# Editing a nanobody against bacteriohemerythrin

The target is bacteriohemerythrin from a Burkholderiaceae bacterium.

Target sequence: MTHFVWTNNLNTGQPFIDEDHRKLVSMINTFHEFIEQGKGRDVTGKVLDNLITYYNVHFAREEMEMQRISYPLLEEHKQEHAGFIEEVTMLKKNFDSGATVNPVNVAHLLNDWLRNHIVKVDTKLAAALKAAK

Starting nanobody, numbered sequentially along the chain: DVQLVESGGGLVQAGGSLGLSCAASGTIGDRSPMGWYRQAPGKQREMVATSFRSGLTVYADSAKGRFTISRDNAKNTVYLQMNSLKPEDTAVYYCNYVKFSSGRGPKNYWGQGTQVTVSS

Structure prediction before any mutation:
């Protein structure tokens, strides 16, 4: 499992968005470090709780900005956010009920979703925020 | 809408194996979870295995090491290979698809079920 590596194409140019994304990356990489120590299963539940909490705060900030500027893709962007939260919530529910969950695969899901969301969806919002100044 | 059709159930002796398949039709998000649940008489439906859109798989403890879920996204089909079957595995097995971002939370779709009976 490869740590999440920050690349320049992840920088949106919007300070609050970029700072929130760096925090999420830090949380994911801390999880990877626990997996390398053999502690992945022990911490998976706490990681999912913390990420759900932080993602909801981050998404609320993005959605407030979308409303402020009357962002044309607001509904599509909100659906991406809601879908991810629903997916992680389902995974947390399964974990809490005693299901076997591979921590390496959880880290892979988190890496892929965050990278794809930033590159494909958040960059469009960042451009719209810049244009609305 | 989504329609799910299970196949592969039947009668098998303890220690034997069965493979289940579930073909999905209709409008399918290629990233939404698909999985298998089961319901024994007088019991609640319980998760057996789920394949998430990332390739992440989740198993109930009762299935770990014996069952394998796999997925063919080109065919919209999910499979459950069940080995080392026990009489306790006797149940109706249901295919499940979860659609996220429906505006009212996740929506579950279910197949009609296929009976698995494991004799001692």
């Amino acid at each position: 499992m490869t740590h999440f590596v920050w690349t320049n194409n992840l920088n949106t140019g919007q300070p609050f968005i970029d700072e929130d994304h760096r925090k999420l990356v830090s949380m994911i990489n801390t999880f990877h470090e626990f997996i390398e120590q053999g502690k992945g299963r022990d911490v998976t539940g706490k990681v999912l709780d913390n990420l759900i909490t932080y993602y909801n705060v981050h998404f609320a900030r993005e959605e407030m900005e979308m409303q402020r500027i009357s962002y044309p893709l607001l509904e599509e962007h909100k659906q991406e956010h809601a879908g991810f939260i629903e997916e992680v919530t389902m995974l947390k529910k399964n974990f809490d009920s005693g299901a076997t969950v591979n921590p390496v695969n959880v880290a892979h899901l988190l890496n892929d979703w965050l990278r794809n969301h930033i590159v494909k969806v958040d960059t469009k919002l960042a451009a719209a925020l810049k244009a609305a100044k | 809408d989504v329609q799910l059709v299970e196949s592969g159930g039947g009668l098998v002796q303890a220690g034997g194996s069965l493979g289940l398949s579930c073909a999905a039709s209709g409008t399918i998000g290629d990233r939404s979870p698909m999985g298998w649940y089961r319901q024994a008489p007088g019991k609640q439906r319980e998760m057996v295995a789920t394949s998430f859109r990332s390739g992440l798989t989740v198993y109930a403890d009762s299935a770990k090491g014996r069952f394998t879920i796999s997925r063919d996204n080109a065919k919209n089909t999910v499979y459950l290979q069940m080995n080392s079957l026990k009489p306790e595995d006797t149940a109706v097995y249901y295919c499940n698809y979860v659609k996220f971002s429906s505006g009212r939370g996740p929506k579950n779709y279910w197949g009609q079920g296929t009976q698995v009976t494991v004799s001692s």

Every structure and every change in binding here is a computer prediction, with nothing measured at the bench.

## Round 1: R53K/Y59H/S101Y

We begin with two binder loops. In CDR2, R53 makes a salt bridge with target E87, and Y59 shares a backbone hydrogen bond with target T100. In CDR3, the backbone of S101 bonds to target E86.

Predicted binding is far weaker, and the variant cannot be placed reliably. Lysine keeps the charge but has less reach than arginine, while tyrosine may crowd position 101. We cannot separate the three effects.

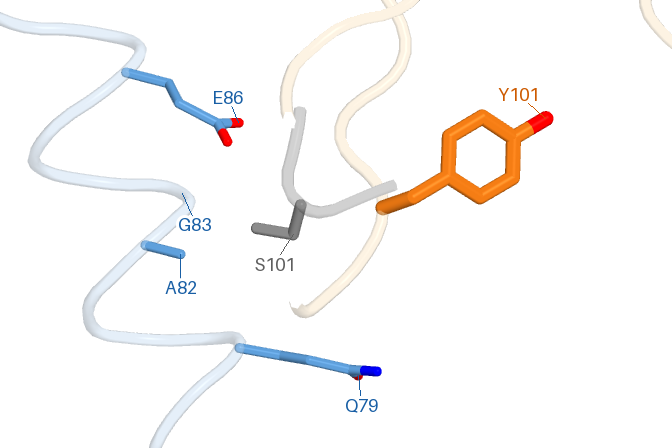
S101Y, laid onto the earlier pose near target Q79, A82, G83 and E86, with the old side chain gray, the new one orange and the target blue. These views use one predicted model apiece and draw its polar contacts as dashes; the discussion ignores those that don't recur across predictions.

## Round 2: R31S/V98N

Binder R31, in CDR1, has no steady partner on the target. V98, in CDR3, rests against target M90.

The pair weakens predicted binding and leaves the pose uncertain. A polar asparagine is plausibly a poorer neighbor for methionine than valine is, though losing the arginine could matter too.

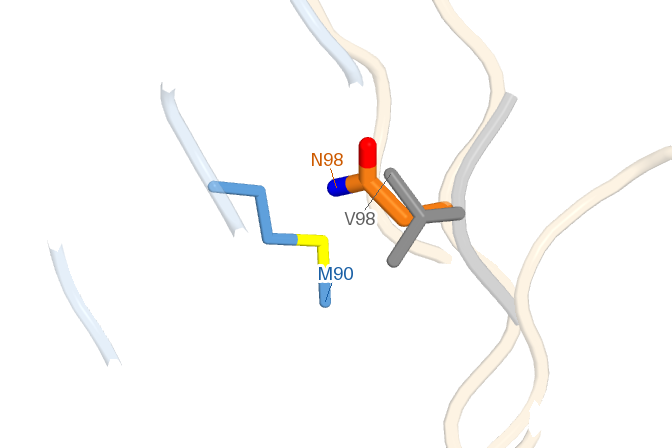
V98N, laid onto the earlier pose beside target M90.

## Round 3: V58D

Here a single CDR2 residue changes. Binder V58 packs against target N94 and V101.

Binding is predicted to be weaker, with no dependable pose. The likely cost is putting a charge against the target's valine, where aspartate would shed water and find little to compensate it.

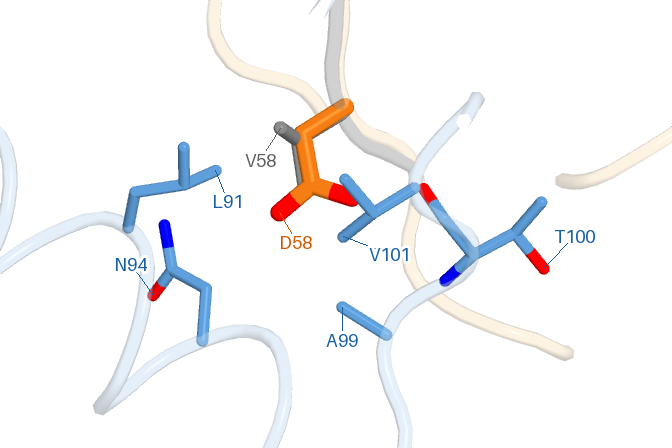
V58D, laid onto the earlier pose among target L91, N94, A99, T100 and V101.

## Round 4: P106T

Binder P106, in CDR3, leans on target E86.

With threonine, predicted binding falls, and no clear binding position emerges. Its branched side chain may fit this bend of the loop poorly, but the contacts do not settle the question.

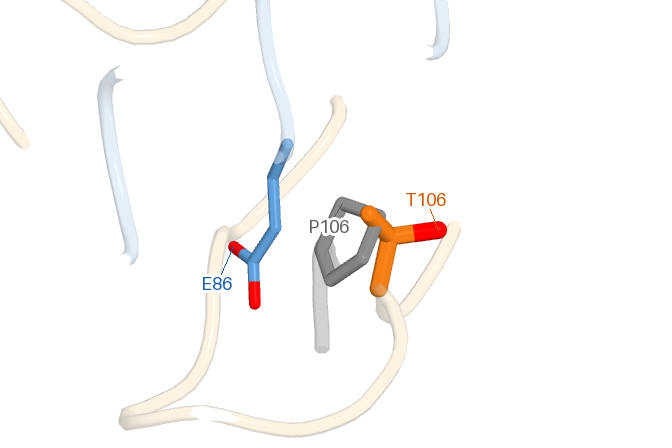
P106T beside target E86.

## Round 5: F52Y/S101Q

The ring of binder F52, in CDR2, lies against target E87, M90 and L91. S101 offers its backbone to target E86.

This variant comes out weaker in predicted binding, and its placement is doubtful. Tyrosine may bring a hydroxyl into a largely greasy spot, or glutamine may be too long for position 101.

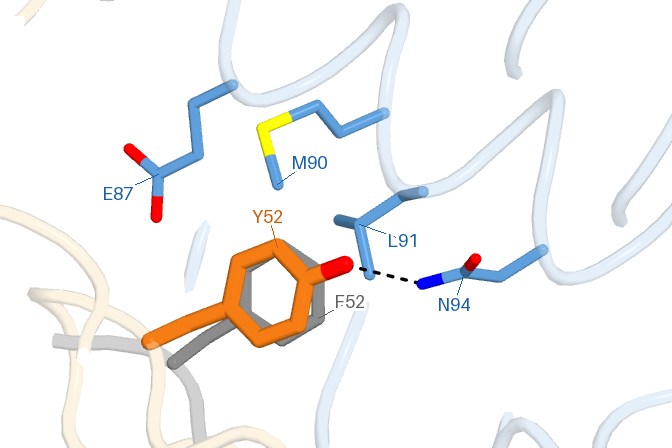
F52Y with target E87, M90, L91 and N94.

## Round 6: P33A

Now to CDR1, where binder P33 packs against target M90.

Predicted binding is stronger, so P33A carries forward into the best design so far. Alanine keeps the contact with M90. The new contacts appear two residues away, where binder R31 now lies against target G83 and forms a salt bridge with E87. Removing proline's ring probably frees the loop to bring that arginine to the acidic surface.

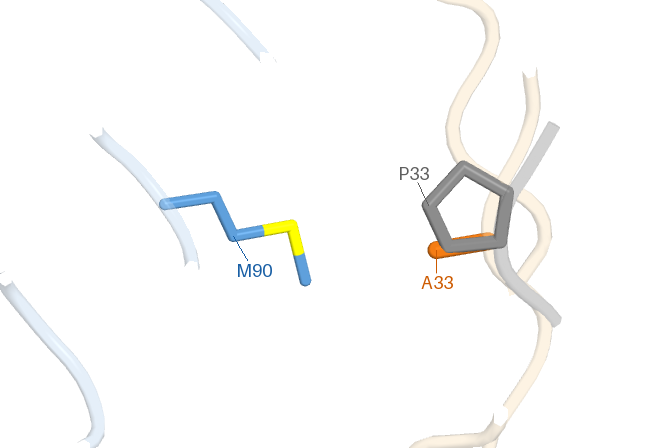
P33A beside target M90.

## Round 7: S101K

In the P33A design, binder S101 touches target Q79 and hydrogen-bonds to its backbone, while its own backbone still bonds to target E86.

Lysine gives weaker predicted binding. It only grazes target G83 and E86, and both hydrogen bonds are lost, although the backbone of binder G105 picks up one to E86. A positive charge looks attractive near glutamates, but the long side chain seems to keep this part of the loop from sitting close.

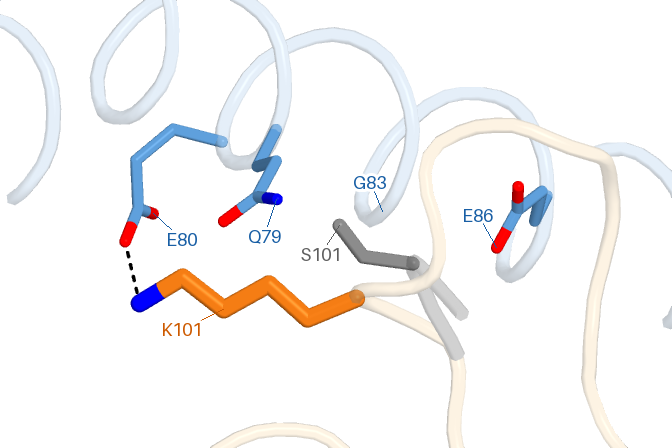
S101K near target Q79, E80, G83 and E86.

## Round 8: T50V/G105R

Both binder residues make only light contact: T50, in CDR2, with target M90 and N94, and G105, in CDR3, with target E86.

Predicted binding drops sharply, and no convincing pose remains. Such faint contacts do not explain the loss. The threonine's hydroxyl or the glycine's flexibility may help shape the binder itself.

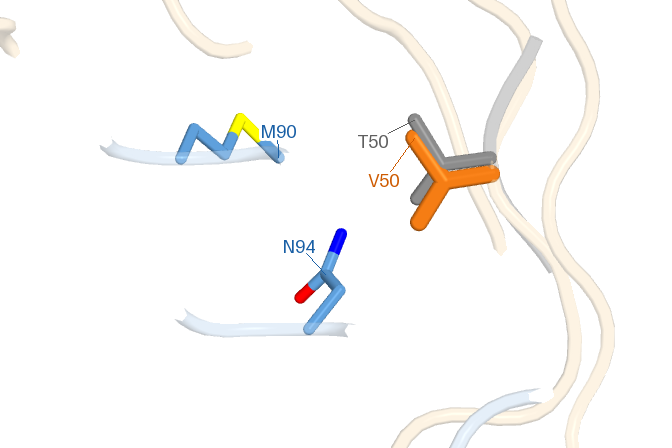
T50V near target M90 and N94.

## Round 9: L56I/V98G/P106D

Binder L56, in CDR2, nestles among target L91, N105, V106 and L109. Binder V98 meets target M90, and P106 meets target E86.

The prediction is for much weaker binding, without a trustworthy pose. Each edit could contribute: isoleucine branches differently from leucine, glycine removes the side chain that met M90, and aspartate puts a negative charge near E86.

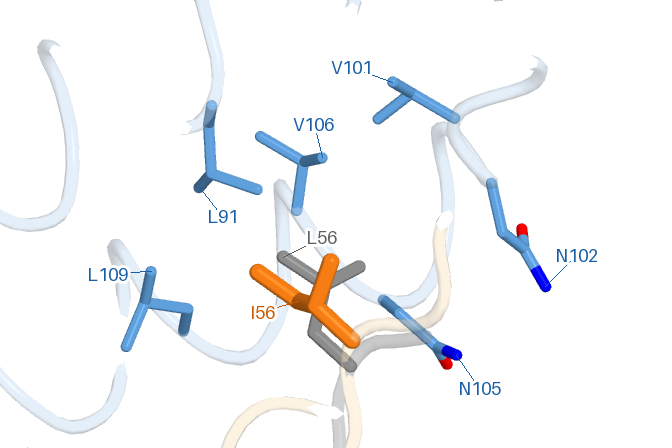
L56I among target L91, V101, N102, N105, V106 and L109.

## Round 10: L56E/S101E

Two glutamates go in. One replaces binder L56 in the mostly hydrophobic patch around target L91, V106 and L109. The other replaces S101, which bonds to target Q79 and E86.

Far weaker binding is predicted, and the variant finds no settled position. The first charge probably suits its greasy surroundings poorly, and the second may be repelled by the target's own glutamates.

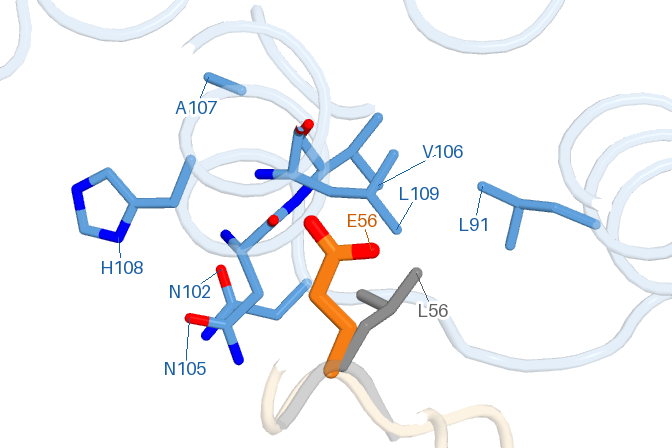
L56E, laid onto the earlier pose near target L91, N102, N105, V106, A107, H108 and L109.

## Round 11: S101G/P106S

Both edits shrink CDR3 side chains. Binder S101 contacts target Q79 and E86, and P106 packs against E86.

Together they strengthen predicted binding and join P33A in the best design so far. G101 gives up Q79 but keeps the backbone bond to E86, which S106 only brushes. With no contact gained, the benefit may come from a more pliable loop that seats more easily. Neither edit is tested alone, so the credit is shared.

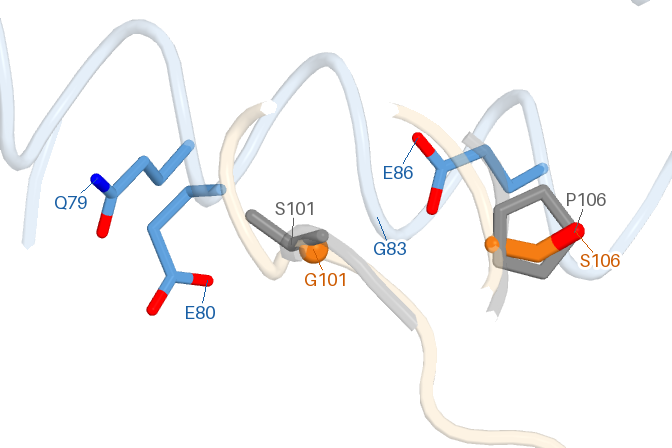
S101G/P106S near target Q79, E80, G83 and E86.

## Round 12: L56M/T57M/G105Y

Binder L56 now packs against target L91, V101, N105 and V106. Its neighbor T57 skims target T100, V101 and N102, and binder G105 skims E86.

Predicted binding weakens. M56 occupies much the same patch, trading target V101 for L109. M57 has no steady contact, and Y105 still only grazes E86. The larger side chains seem to buy little, and the contacts do not single out a cause.

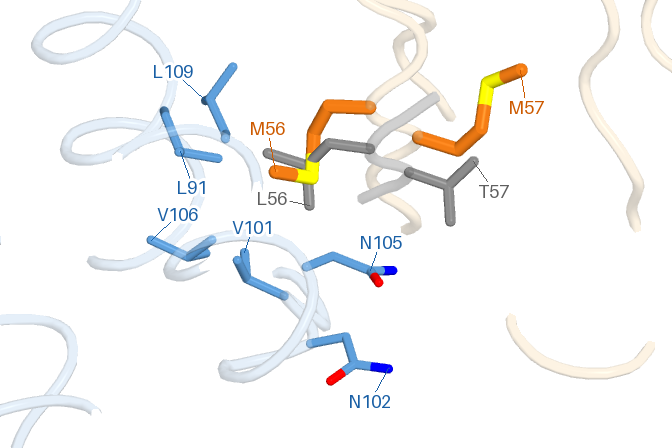
L56M/T57M near target L91, V101, N102, N105, V106 and L109.

## Round 13: F52N/S106Y

One aromatic ring leaves and another arrives. Binder F52 covers target E87, M90 and L91, while S106 lightly touches target E86.

Predicted binding is much weaker, and the nanobody moves to a different pose. N52 bonds to the backbone of target I69 and S70, while Y106 lies against target L74, E75 and K78 and hydrogen-bonds to E75. Losing the phenylalanine plausibly unseats the original interface, though the tyrosine may also contribute.

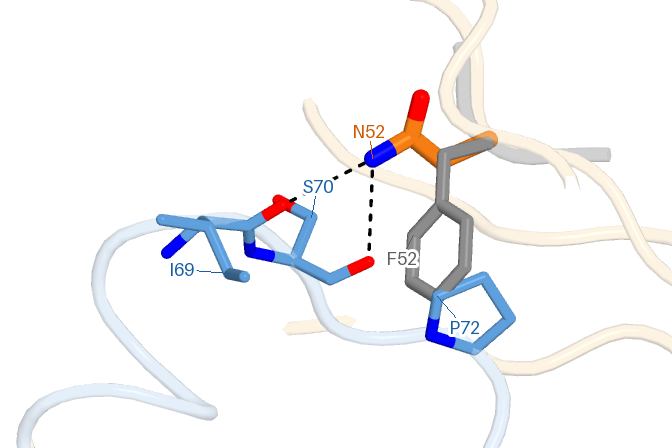
F52N near target I69, S70 and P72, with the old binder laid onto the new pose.

## Round 14: T57L/R104H

Binder T57 lies at the fringe of target T100, V101 and N102. R104, in CDR3, has no steady target contact.

Predicted binding is essentially unchanged, and neither edit is kept. L57 just brushes target T100 and V101, and H104 makes no lasting contact. These side chains apparently contribute little to the interface.

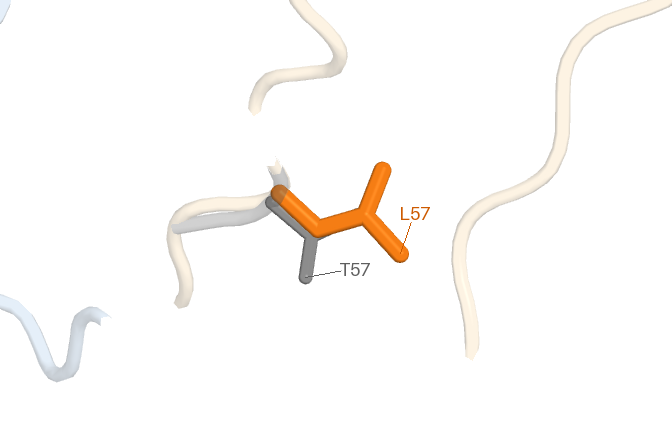
T57L, with no target residue close enough to be drawn.

## Round 15: F100L/S106N

Binder F100, in CDR3, spreads across target G83, E86, E87 and M90. S106 sits at the edge of E86.

We see a large loss in predicted binding and no reliable pose. Leucine is still hydrophobic, but it may be unable to cover the helix as a flat ring does. The asparagine could share the blame.

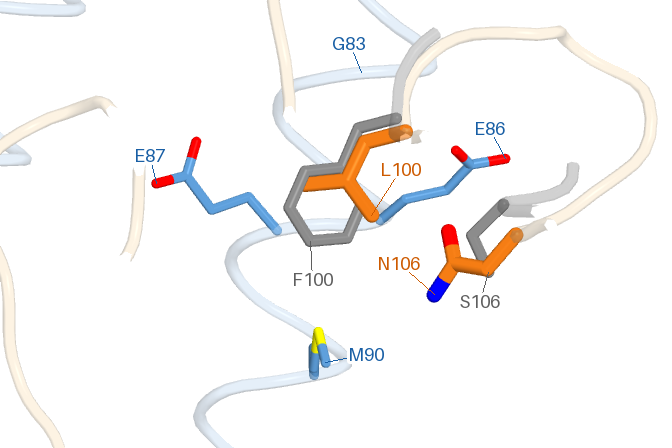
F100L/S106N near target G83, E86, E87 and M90.

## Round 16: G101D

Binder G101 holds target E86 through a backbone hydrogen bond.

Aspartate alone makes predicted binding far weaker and the pose uncertain. It adds bulk and negative charge near target E80 and E86. Since lysine also weakened the prediction here, crowding is probably part of the problem, with repulsion adding to it.

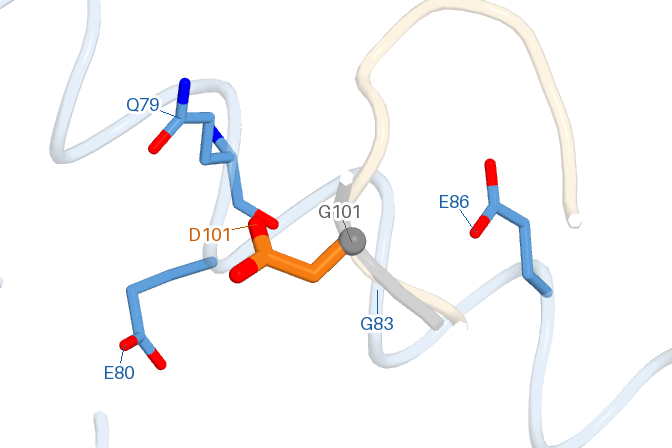
G101D near target Q79, E80, G83 and E86.

## Round 17: S32N/V58A/K107E

Binder S32, in CDR1, and K107, in CDR3, have no steady target contacts. V58 packs against target N94 and V101.

Predicted binding is stronger, and all three edits are kept. A58 retains N94 and lets go of V101, while N32 and E107 find no steady partners. The contacts do not explain the gain or assign it to one edit. Alanine at least stays nonpolar, unlike the aspartate of round 3.

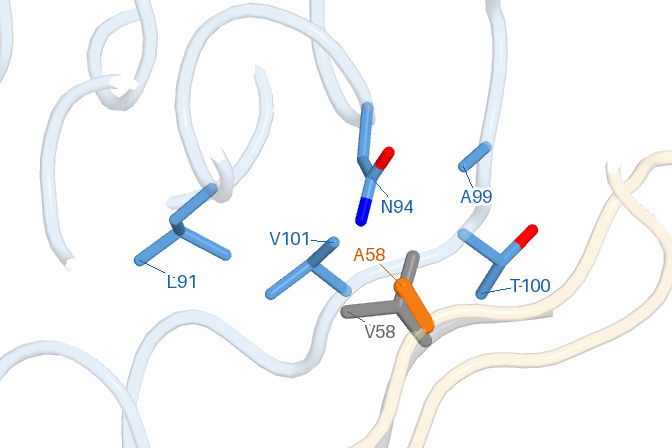
V58A among target L91, N94, A99, T100 and V101.

## What this target wants from a binder

The best design overall carries S32N/P33A/V58A/S101G/P106S/K107E. Its predicted binding is far stronger than the starting nanobody's, with moderate confidence in the modelled interface.

Final sequence: DVQLVESGGGLVQAGGSLGLSCAASGTIGDRNAMGWYRQAPGKQREMVATSFRSGLTAYADSAKGRFTISRDNAKNTVYLQMNSLKPEDTAVYYCNYVKFGSGRGSENYWGQGTQVTVSS

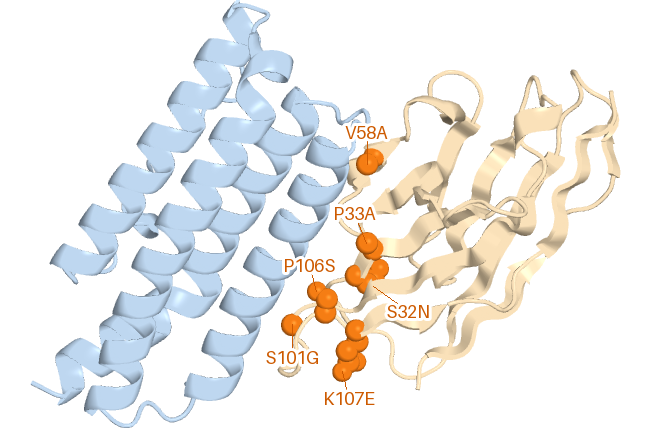
The final complex, with the target pale blue, the binder pale orange and side chains that differ from the start as orange spheres.

The predictions favor hydrophobic cover for the target helix bearing M90 and L91. Binder F52 and F100 supply aromatic rings, A33 and V98 also meet M90, and L56 fills the patch between target L91, V101, N105, V106 and L109. Every variant replacing F52, L56, V98 or F100 has weaker predicted binding, though each carries other edits too.

On the acidic side, the predictions favor binder R31 reaching target E80 and E87, apparently helped by alanine in place of proline at 33. Position 101 does best tiny, with its backbone bonded to target E86, and glycine there pairs well with serine at 106.

At the other edge, binder M47 and a small, nonpolar residue at 58 meet target N94. The backbone of binder Y59 bonds to target T100, and binder K64 packs against it.

The choices to avoid, by these predictions, are bulk or charge at binder position 101, aspartate at 58 and threonine at 106. More tentatively, they argue against polar residues on the hydrophobic patches and against replacing G105 with a large side chain.